Engineer: The target is dihydrodipicolinate reductase from Nitratireductor sp., possibly one domain of it, and the starting binder is an antibody Fv with a heavy chain (HC) and a light chain (LC).

Target sequence: MWIIRVLTFWLLGTSSLMAAALSEPEMRTVLSGNSIISPDFGCVYYDPSGKSVSVIRSGEKFDGRWIIKDGLYYSNGQCGLTGCTLDGEWPSFTFNRTDGGYTQPVIVIKGNYCEKDGIVS

Starting binder, HC then LC: VH: EVKLEESGGGLVQPGGSMKLSCVASRFPFKYNAMNWVRQSPEKGLEWVAQINNEGKGYATHYAESVKGRFTISRDDSKSSVYLQMNNLRAEDTGIYYCTGLPFNNWGQGTLVTVSA VL: DIVMTQAAPSVPVTPGESVSISCRSSKSPKNKHGVTLFYWFLQRPGQSPQLLIYRVSERYSGVPDRFSGSGSGTAFTLRISRVEAEDVGVYYCMQIDQPPFTFGAGTKLELK

Computed backbone of the complex, before any changes:
């Protein structure tokens, strides 16, 4: 009885992650003026102006743009064509493209972290 | 410049087997779903199979016409997607393209001919 | 399955004319986020398909502004104003809302 209830609670207790798609204002709070990092890709800084700077593992930099429209994130990258939701809670989030074919876990860091030593390469 | 390069096509007899490969470059392969699409004069463009990324549990989907005969797989360390085709039929003849979602990048295709 | 129907197998056109190509889906390809996952492709002779229009009406990078897409529900239209010789080929509609992903049979644009 006890073990079954604990197991059931564990499976059901993670259901909040499935419903944790951020609203448009929540997404702006998380991204605007902040940076994301990925273990396999690098770093992106989201300037509040709607500009972005990507720094890949080689140290090469790319300028871009980002917008949030109708509750979806759009950028020059993988979320450009069909838009993405942002799911999760600080500091760990996942971009999910609305066509179901792209899933990118990220960590959010306050400020322009992409310019600091040790995050490139 | 994204590049998708298919290989492994050729001539095969009905009932035979063949394995297609596709190598992606300058593409975030690990985080994307990959597809095979085929084209024939009789049927036009026909989606064949998809394999999703690790975050989606590598879930697979197949067109009904190939289910049970074809197996899609991937190797993320090689940025490669594969199509194992068994019990081939004349109707499987066509050009096979690999592509990612949302179908904005296509390879040149590899020709598969199933003929006695 | 969502069936994509392009009723016209070919459309003859004189350079400089405008043309419309129609596609109907058996069900709206709108996902739960309100995004209509409906696409137009061009396949020129001897080439792989290339994306022209995504999300009904958005031009893909490098596509000239004489191409435009419109539609709602289950009825969609690709319009080509001032057709040029390089526009010759087969135009396919496609939905990617749910597997099996499905194409129309194609509409061949031919110069007269």
């Amino acid at each position: 009885m006890w073990i079954i209830r604990v197991l059931t609670f564990w499976l059901l207790g993670t259901s909040s992650l499935m419903a944790a798609a951020l609203s448009e204002p929540e997404m702006r709070t998380v991204l605007s003026g902040n940076s994301i990092i990925s273990p396999d890709f690098g770093c992106v800084y989201y300037d509040p102006s709607g500009k972005s700077v990507s720094v890949i593992r080689s140290g090469e930099k790319f300028d871009g743009r980002w917008i949030i429209k109708d509750g979806l994130y759009y950028s020059n990258g993988q979320c450009g064509l069909t838009g993405c939701t942002l799911d999760g809670e600080w500091p760990s989030f996942t971009f999910n493209r609305t066509d179901g074919g792209y899933t990118q876990p990220v960590i959010v860091i306050k400020g322009n972290y992409c310019e600091k030593d040790g995050i490139v390469s | 410049e994204v590049k998708l390069e298919e290989s492994g096509g050729g001539l095969v007899q009905p009932g035979g087997s063949m394995k297609l490969s596709c190598v992606a470059s300058r593409f975030p392969f690990k985080y994307n779903a990959m597809n095979w699409v085929r084209q024939s004069p009789e049927k036009g463009l026909e989606w064949v199979a998809q394999i999703n990324n690790e975050g989606k549990g590598y879930a697979t989907h197949y067109a009904e016409s190939v289910k049970g005969r074809f197996t899609i797989s991937r190797d993320d360390s090689k940025s490669s997607v594969y199509l194992q085709m068994n019990n081939l039929r004349a109707e499987d003849t066509g050009i096979y393209y690999c592509t990612g979602l949302p179908f904005n990048n296509w390879g040149q295709g590899t020709l598969v001919t199933v003929s006695a | 399955d969502i069936v994509m129907t392009q009723a016209a197998p070919s459309v003859p056109v004189t350079p400089g004319e405008s043309v419309s190509i129609s596609c109907r889906s058996s069900k709206s390809p709108k996902n739960k986020h309100g995004v209509t996952l409906f696409y137009w492709f061009l396949q020129r002779p001897g080439q792989s398909p290339q994306l022209l229009i995504y999300r009904v009406s958005e031009r893909y990078s490098g596509v000239p502004d004489r191409f435009s897409g419109s539609g709602s529900g289950t009825a969609f239209t690709l319009r080509i104003s001032r057709v040029e010789a390089e526009d010759v080929g087969v135009y396919y509609c496609m939905q990617i809302d749910q597997p099996p992903f499905t194409f129309g049979a194609g509409t061949k644009l031919e110069l007269k």

Analyst: Every structure and every outcome discussed here is computed; nothing has been measured at the bench.

Engineer: Take HC Y31I + N53L first, counting residues sequentially along each chain. Y31 is in CDR-H1 and N53 in CDR-H2. What happens when both become aliphatic?

Analyst: The variant ranks far lower than the starting design, so the start remains the running best. In the start, HC Y31 hydrogen-bonds to target D40, lies against D40, Y102, Q104 and P105, and shares a backbone-to-backbone hydrogen bond with T103. HC N53 only grazes G101, Y102 and T103. The variant's pose is too uncertain to say what I31 or L53 touches. One possible reason is that bulky, greasy side chains sit poorly beside polar residues such as D40 and T103, but the pair can't be separated.

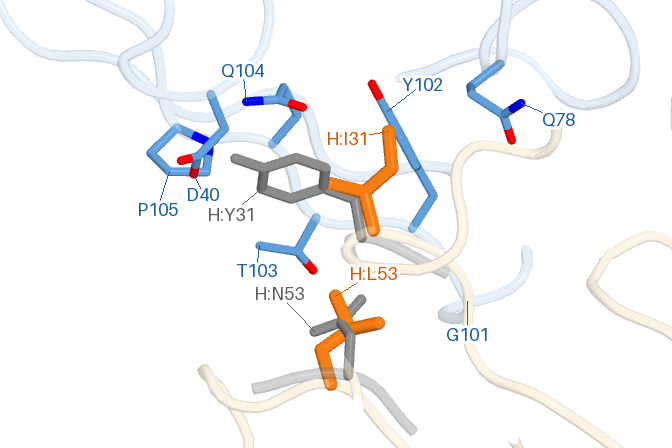
HC Y31I + N53L laid onto the earlier design's pose, with the old side chains gray, the new ones orange and target residues D40, Q78, G101, Y102, T103, Q104 and P105 blue. The close-ups each come from a single predicted structure, whose polar contacts are dashed; some don't hold up in repeat predictions, and the text doesn't count them.

Engineer: What if the same two positions take aromatic residues instead, HC Y31W + N53Y?

Analyst: This one is predicted to be deleterious, though the drop is smaller than for the aliphatic pair. The start is still the running best. The original contacts are the same: Y31 against the D40, Y102, Q104 and P105 surface, N53 at its fringe. Again the model gives no dependable placement for the new side chains. W31 keeps an aromatic ring but is larger than tyrosine, and Y53 is much larger than asparagine, so crowding is a plausible reason. It remains a guess without a trustworthy pose.

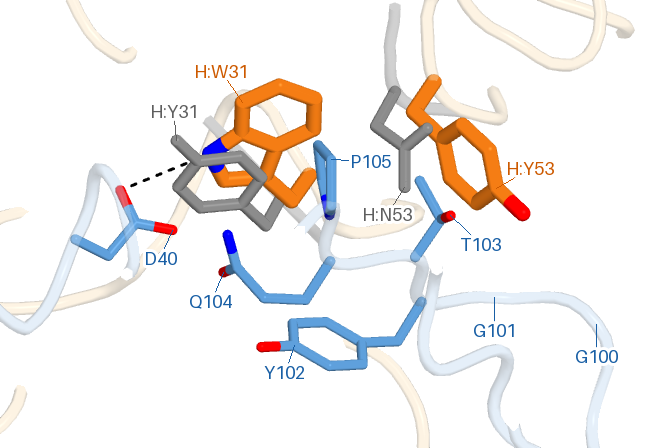
HC Y31W + N53Y, shown with target residues D40, G100, G101, Y102, T103, Q104 and P105.

Engineer: Now a smaller residue at 53, paired with a change in CDR-H3: HC N53S + F103L. Does trimming both side chains matter?

Analyst: It ranks higher, and it becomes the running best. The contacts give little explanation. S53 merely grazes target T103, where N53 had also grazed G101 and Y102. Neither F103 nor L103 holds a steady contact with the target. Elsewhere, LC Y39 gains a hydrogen bond to T82. Serine is small and polar, which may suit the edge of this surface better than the bulky residues tried there, but F103L came along too and could share or own the gain.

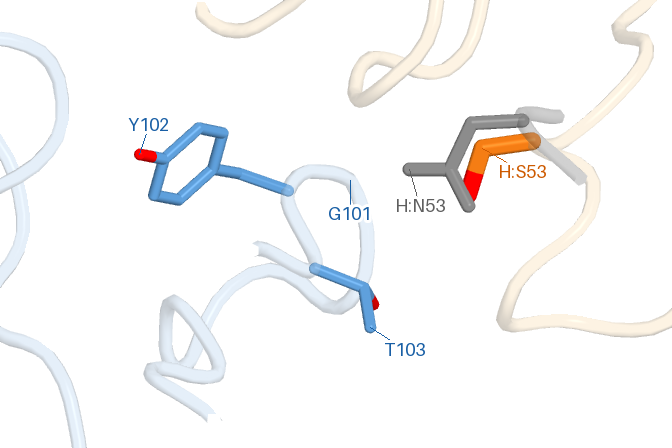
HC N53S, shown with target residues G101, Y102 and T103.

Engineer: Building on that, consider HC P28G + HC G55A + LC V35I. These sit in CDR-H1, CDR-H2 and CDR-L1. How does the trio fare?

Analyst: It is predicted to be beneficial, so all three swaps carry forward. HC P28 lay against target Q78, while G28 only brushes it. HC G55 barely reached T103; A55 now rests against it, as does neighbouring K56. LC V35 brushed L72 and T98, and I35 settles against T98. LC R55 also gains contact with T82. Against that, HC N32 loses its hydrogen bond to R97 and LC Y39 loses the one to T82. The slightly larger side chains at HC 55 and LC 35 may simply fill more space, though no swap was tested alone.

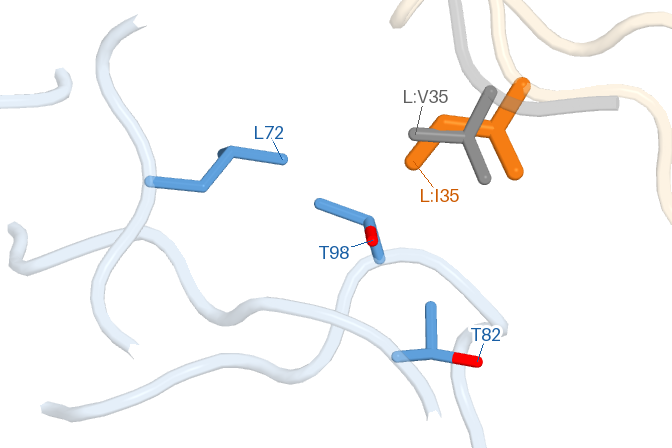
LC V35I, shown with target residues L72, T82 and T98.

Engineer: Back to CDR-H1 with HC Y31G + N32L. That removes a whole tyrosine side chain and makes its neighbour greasy. Can the interface tolerate it?

Analyst: By the model, this variant is more likely to bind, and it becomes the new running best. G31 gives up the tyrosine's hydrogen bond to target D40 and its packing on D40, Y102, T103, Q104 and P105, but keeps the backbone hydrogen bond with T103. N32 had only grazed Q78, R97, G101 and Y102; L32 packs firmly on Q78 and Y102. HC F27 gains contact with I56 and F62, and LC I96 with D99. The costs are N52's hydrogen bond to the G100 backbone, L101's packing on G101 and P102's on L81. A likely reason is that leucine offers a nonpolar partner to the Y102 ring, but the two swaps came together.

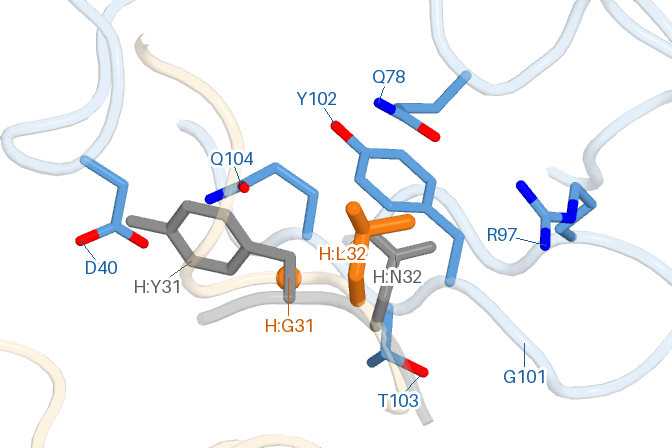
HC Y31G + N32L, shown with target residues D40, Q78, R97, G101, Y102, T103 and Q104.

Engineer: Next, HC N52F + HC K56P + LC N31T. Two are in CDR-H2 and one is in CDR-L1. What do they do?

Analyst: The variant ranks far lower, and the running best is unchanged. F52 grazes target G100 just as N52 did, and P56 still lies on T103 as K56 did. The clearer local change is in the light chain: the N31 side chain hydrogen-bonds to the backbone of T98, whereas T31 only brushes that residue. HC F27 also loses F62, and HC L32 loses both Q78 and Y102. Threonine is shorter and lacks asparagine's amide, which may explain the lost hydrogen bond, but not necessarily the whole decline.

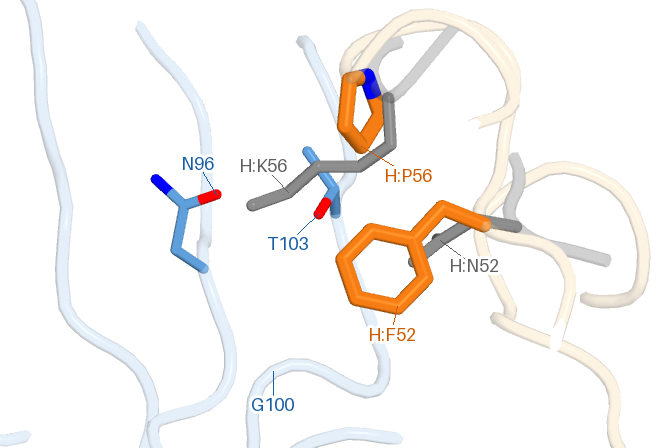
HC N52F + K56P, shown with target residues N96, G100 and T103.

Engineer: How about HC G28N + LC Y39M + LC I96D, which adds a polar side chain in CDR-H1 and a negative charge in CDR-L3?

Analyst: It is predicted to be deleterious, and nothing is carried forward. N28 does gain a hydrogen bond to target Q104, where G28 only brushed D40 and Q78. M39 has no steady contact, while Y39 had grazed T82 and D99. I96 packed on D99; D96 places a second negative charge near it. HC L101 regains G101, and P102 and N104 rest on L81, yet HC F27 loses I56 and F62. Repulsion between D96 and D99 is a reasonable suspect, though not an isolated one.

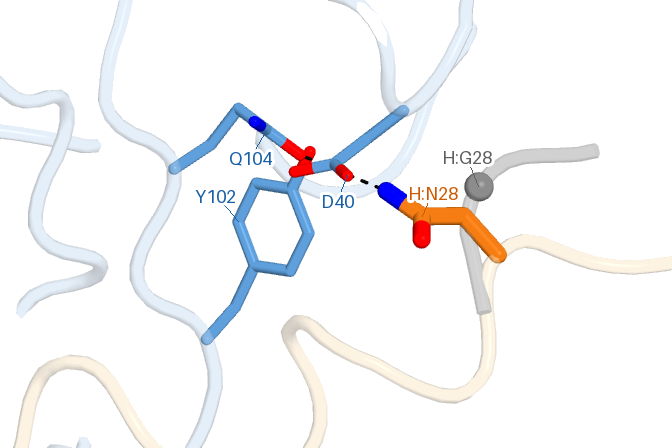
HC G28N, shown with target residues D40, Y102 and Q104.

Engineer: Consider HC R26K + LC L37Y + LC Y54F. R26 is in CDR-H1, L37 in CDR-L1, and Y54 in the framework. Does tyrosine at 37 find something to hold?

Analyst: It finds plenty, yet the variant ranks far lower and the running best stays put. L37 packs on target D99. Y37 packs on both T98 and D99, hydrogen-bonds to their backbones, and hydrogen-bonds to the T98 side chain. F54 stays against L81 like Y54, and neither R26 nor K26 has a steady contact. The only listed loss is HC F27's contact with F62. These contacts don't explain such a large drop; what they show is that added hydrogen bonds need not bring a better prediction.

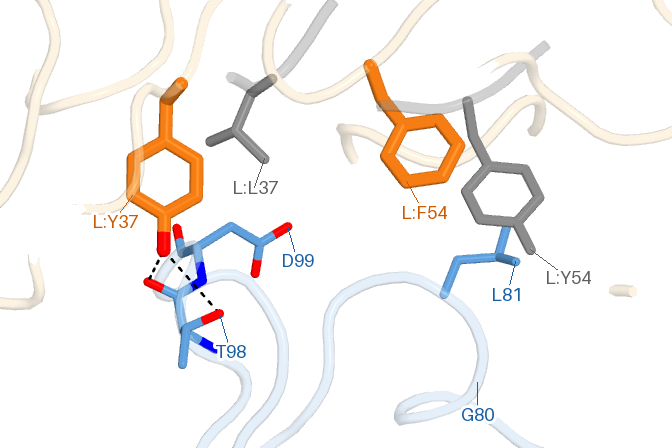
LC L37Y + Y54F, shown with target residues G80, L81, T98 and D99.

Engineer: Then HC K56Y + LC I96H, which puts an aromatic ring in CDR-H2 and another in CDR-L3?

Analyst: By the model, this is much less likely to bind, so it is set aside. Both new side chains keep the old neighbours: Y56 lies against target T103 as K56 did, and H96 against D99 as I96 did. What disappears is HC A55's packing on P105. That seems too little to account for the result, and the contacts offer no convincing reason.

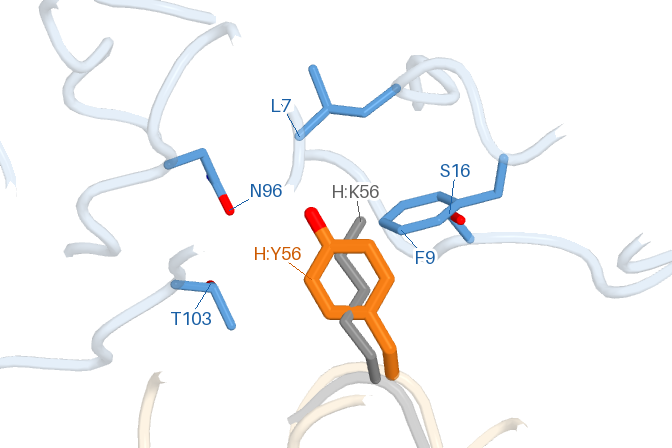
HC K56Y with the old binder laid onto the new pose, shown with target residues L7, F9, S16, N96 and T103.

Engineer: What about HC A33N + L101T? A33 is in CDR-H1 and already touches the target, while L101 in CDR-H3 only brushes R97.

Analyst: The pair is predicted to be neutral, ranking about level with the running best, which is kept. N33 retains A33's packing on target G101 and its backbone hydrogen bond there, and its side chain adds a hydrogen bond to the G100 backbone. T101 makes a hydrogen bond to R97 through its own backbone and packs on G101. HC N104 also settles on L81. The extra polar contacts may be offset by costs the contacts don't reveal.

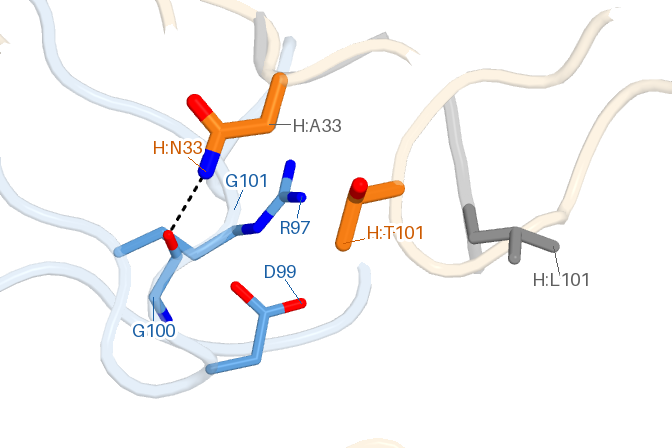
HC A33N + L101T, shown with target residues R97, D99, G100 and G101.

Engineer: Try tyrosine at LC 37 again with a different partner: LC L37Y + Y60K. Y60 is in CDR-L2.

Analyst: This ranks far lower, and the running best holds. Y37 again gains its hydrogen bonds and packing at target T98 and D99. Y60, however, packs on L81, and K60 has no steady contact at all. HC F27 loses F62, and LC H33 loses T98. Replacing an aromatic ring with a charged chain beside a leucine is a plausible cost. L37Y has now featured in two large drops, but always with company.

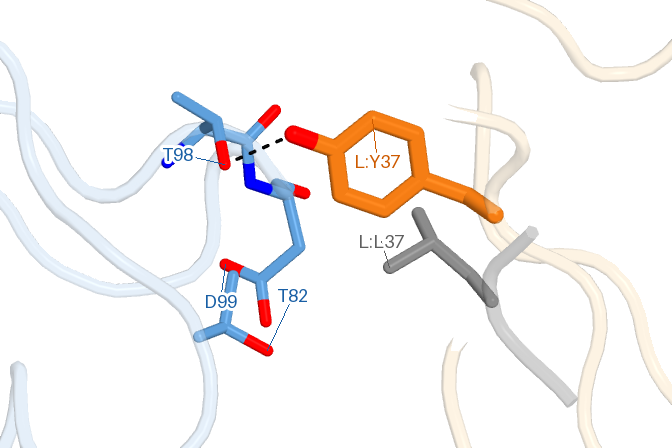
LC L37Y, shown with target residues T82, T98 and D99.

Engineer: Next is HC L32M + LC N31D. Both are close in size to what they replace. Is that enough?

Analyst: No, the pair is predicted to be strongly deleterious and is not adopted. L32 packs on target Q78 and Y102; M32 keeps Q78 but loses Y102. In the light chain, D31 only brushes T98, losing the side-chain hydrogen bond to its backbone that N31 makes. Aspartate brings a negative charge in place of a neutral amide, which may not suit that spot. Either loss could contribute.

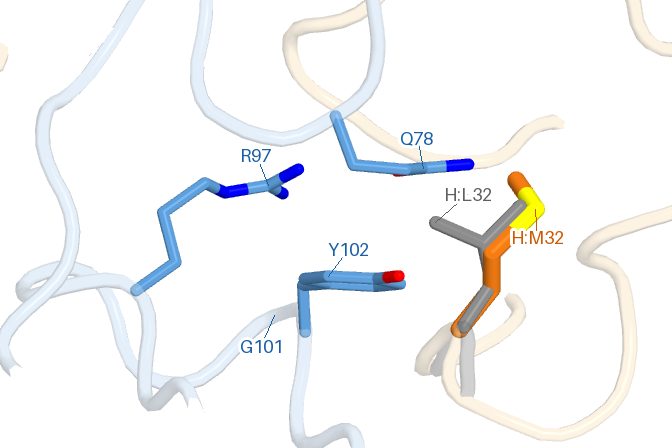
HC L32M, shown with target residues Q78, R97, G101 and Y102.

Engineer: Position 31 in the heavy chain is glycine now. What does HC G31E + LC Y60R do?

Analyst: It ranks lower, so glycine stays. E31 keeps the backbone hydrogen bond with target T103 and packs on Y102, T103 and Q104, but brings its negative charge close to D40. R60 loses Y60's packing on L81. HC K56 gains a hydrogen bond to N96 and L101 packs on G101, while F27 loses I56 and F62 and K30 loses D40. Like charges at E31 and D40 probably hurt, though Y60R may as well.

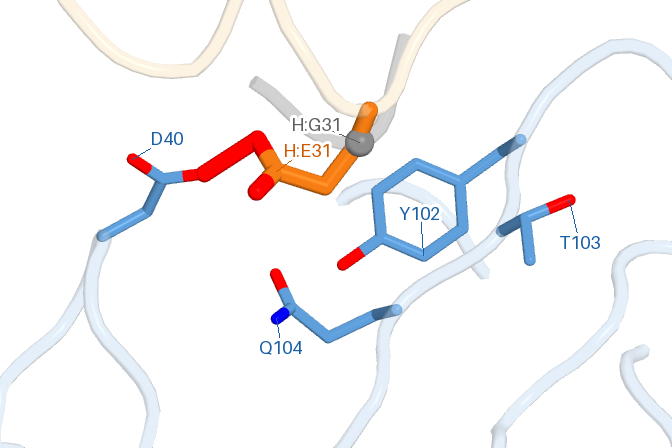
HC G31E, shown with target residues D40, Y102, T103 and Q104.

Engineer: And HC L101N + LC I35V?

Analyst: The prediction is deleterious, and the running best is unchanged. N101 gains hydrogen bonds to target R97 through both its backbone and its side chain, and packs on G101, where L101 had only brushed R97. HC P102 also returns to L81. On the light chain, V35 merely grazes T82 and T98, whereas I35 packs on T98, and LC I96 loses D99. Valine's smaller side chain may leave that contact thinner, but the swaps aren't separated.

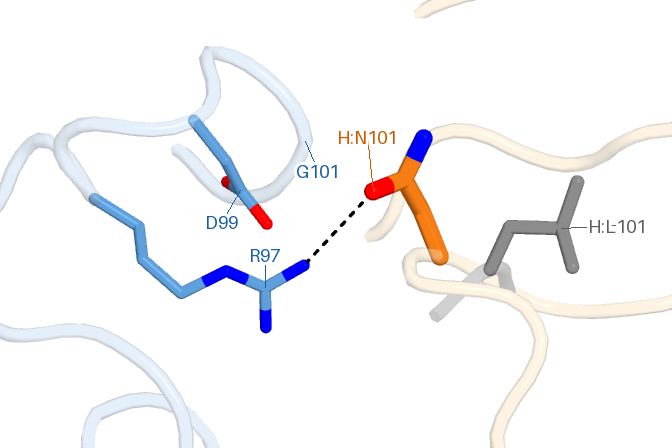
HC L101N, shown with target residues R97, D99 and G101.

Engineer: So which design stands as the overall best, and how does it differ from the start?

Analyst: It is the HC Y31G + N32L variant, built on the earlier gains. Altogether it carries HC P28G, Y31G, N32L, N53S, G55A and F103L, plus LC V35I. It ranks far higher than the start, with moderate confidence in its predicted interface.

Final binder, HC then LC: VH: EVKLEESGGGLVQPGGSMKLSCVASRFGFKGLAMNWVRQSPEKGLEWVAQINSEAKGYATHYAESVKGRFTISRDDSKSSVYLQMNNLRAEDTGIYYCTGLPLNNWGQGTLVTVSA VL: DIVMTQAAPSVPVTPGESVSISCRSSKSPKNKHGITLFYWFLQRPGQSPQLLIYRVSERYSGVPDRFSGSGSGTAFTLRISRVEAEDVGVYYCMQIDQPPFTFGAGTKLELK

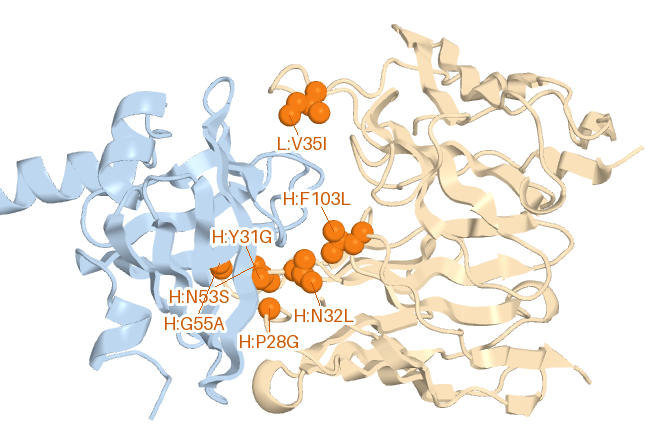
The whole final complex, with the target pale blue, the binder pale orange and the side chains that differ from the start as orange spheres.

Engineer: What does this target want from a binder?

Analyst: The predictions favor a heavy chain that is compact at 31 and greasy beside it. Glycine at HC 31 keeps the backbone hydrogen bond with target T103; isoleucine, tryptophan and glutamate there all came in lower-ranked pairs. Leucine at HC 32 covers Q78 and Y102, and F27 reaches F41, I56 and F62. A33 packs on G101, though asparagine there, paired with L101T, looks equally acceptable. In CDR-H2, small residues at 53 and 55 accompany gains, while K56 is best left alone, since both variants replacing it fall sharply.

On the light chain, the predictions favor asparagine at 31 for the T98 backbone, isoleucine at 35 against T98, and leucine at 37 near D99. Y60 should stay aromatic against L81, as lysine and arginine both lose that contact. Isoleucine suits 96, and an acid there, or at HC 31, risks repulsion from D99 or D40. Nearly all of this comes from swaps made together, so these are leads to test singly. Extra hydrogen bonds alone are a poor guide: several variants gain them and still rank lower.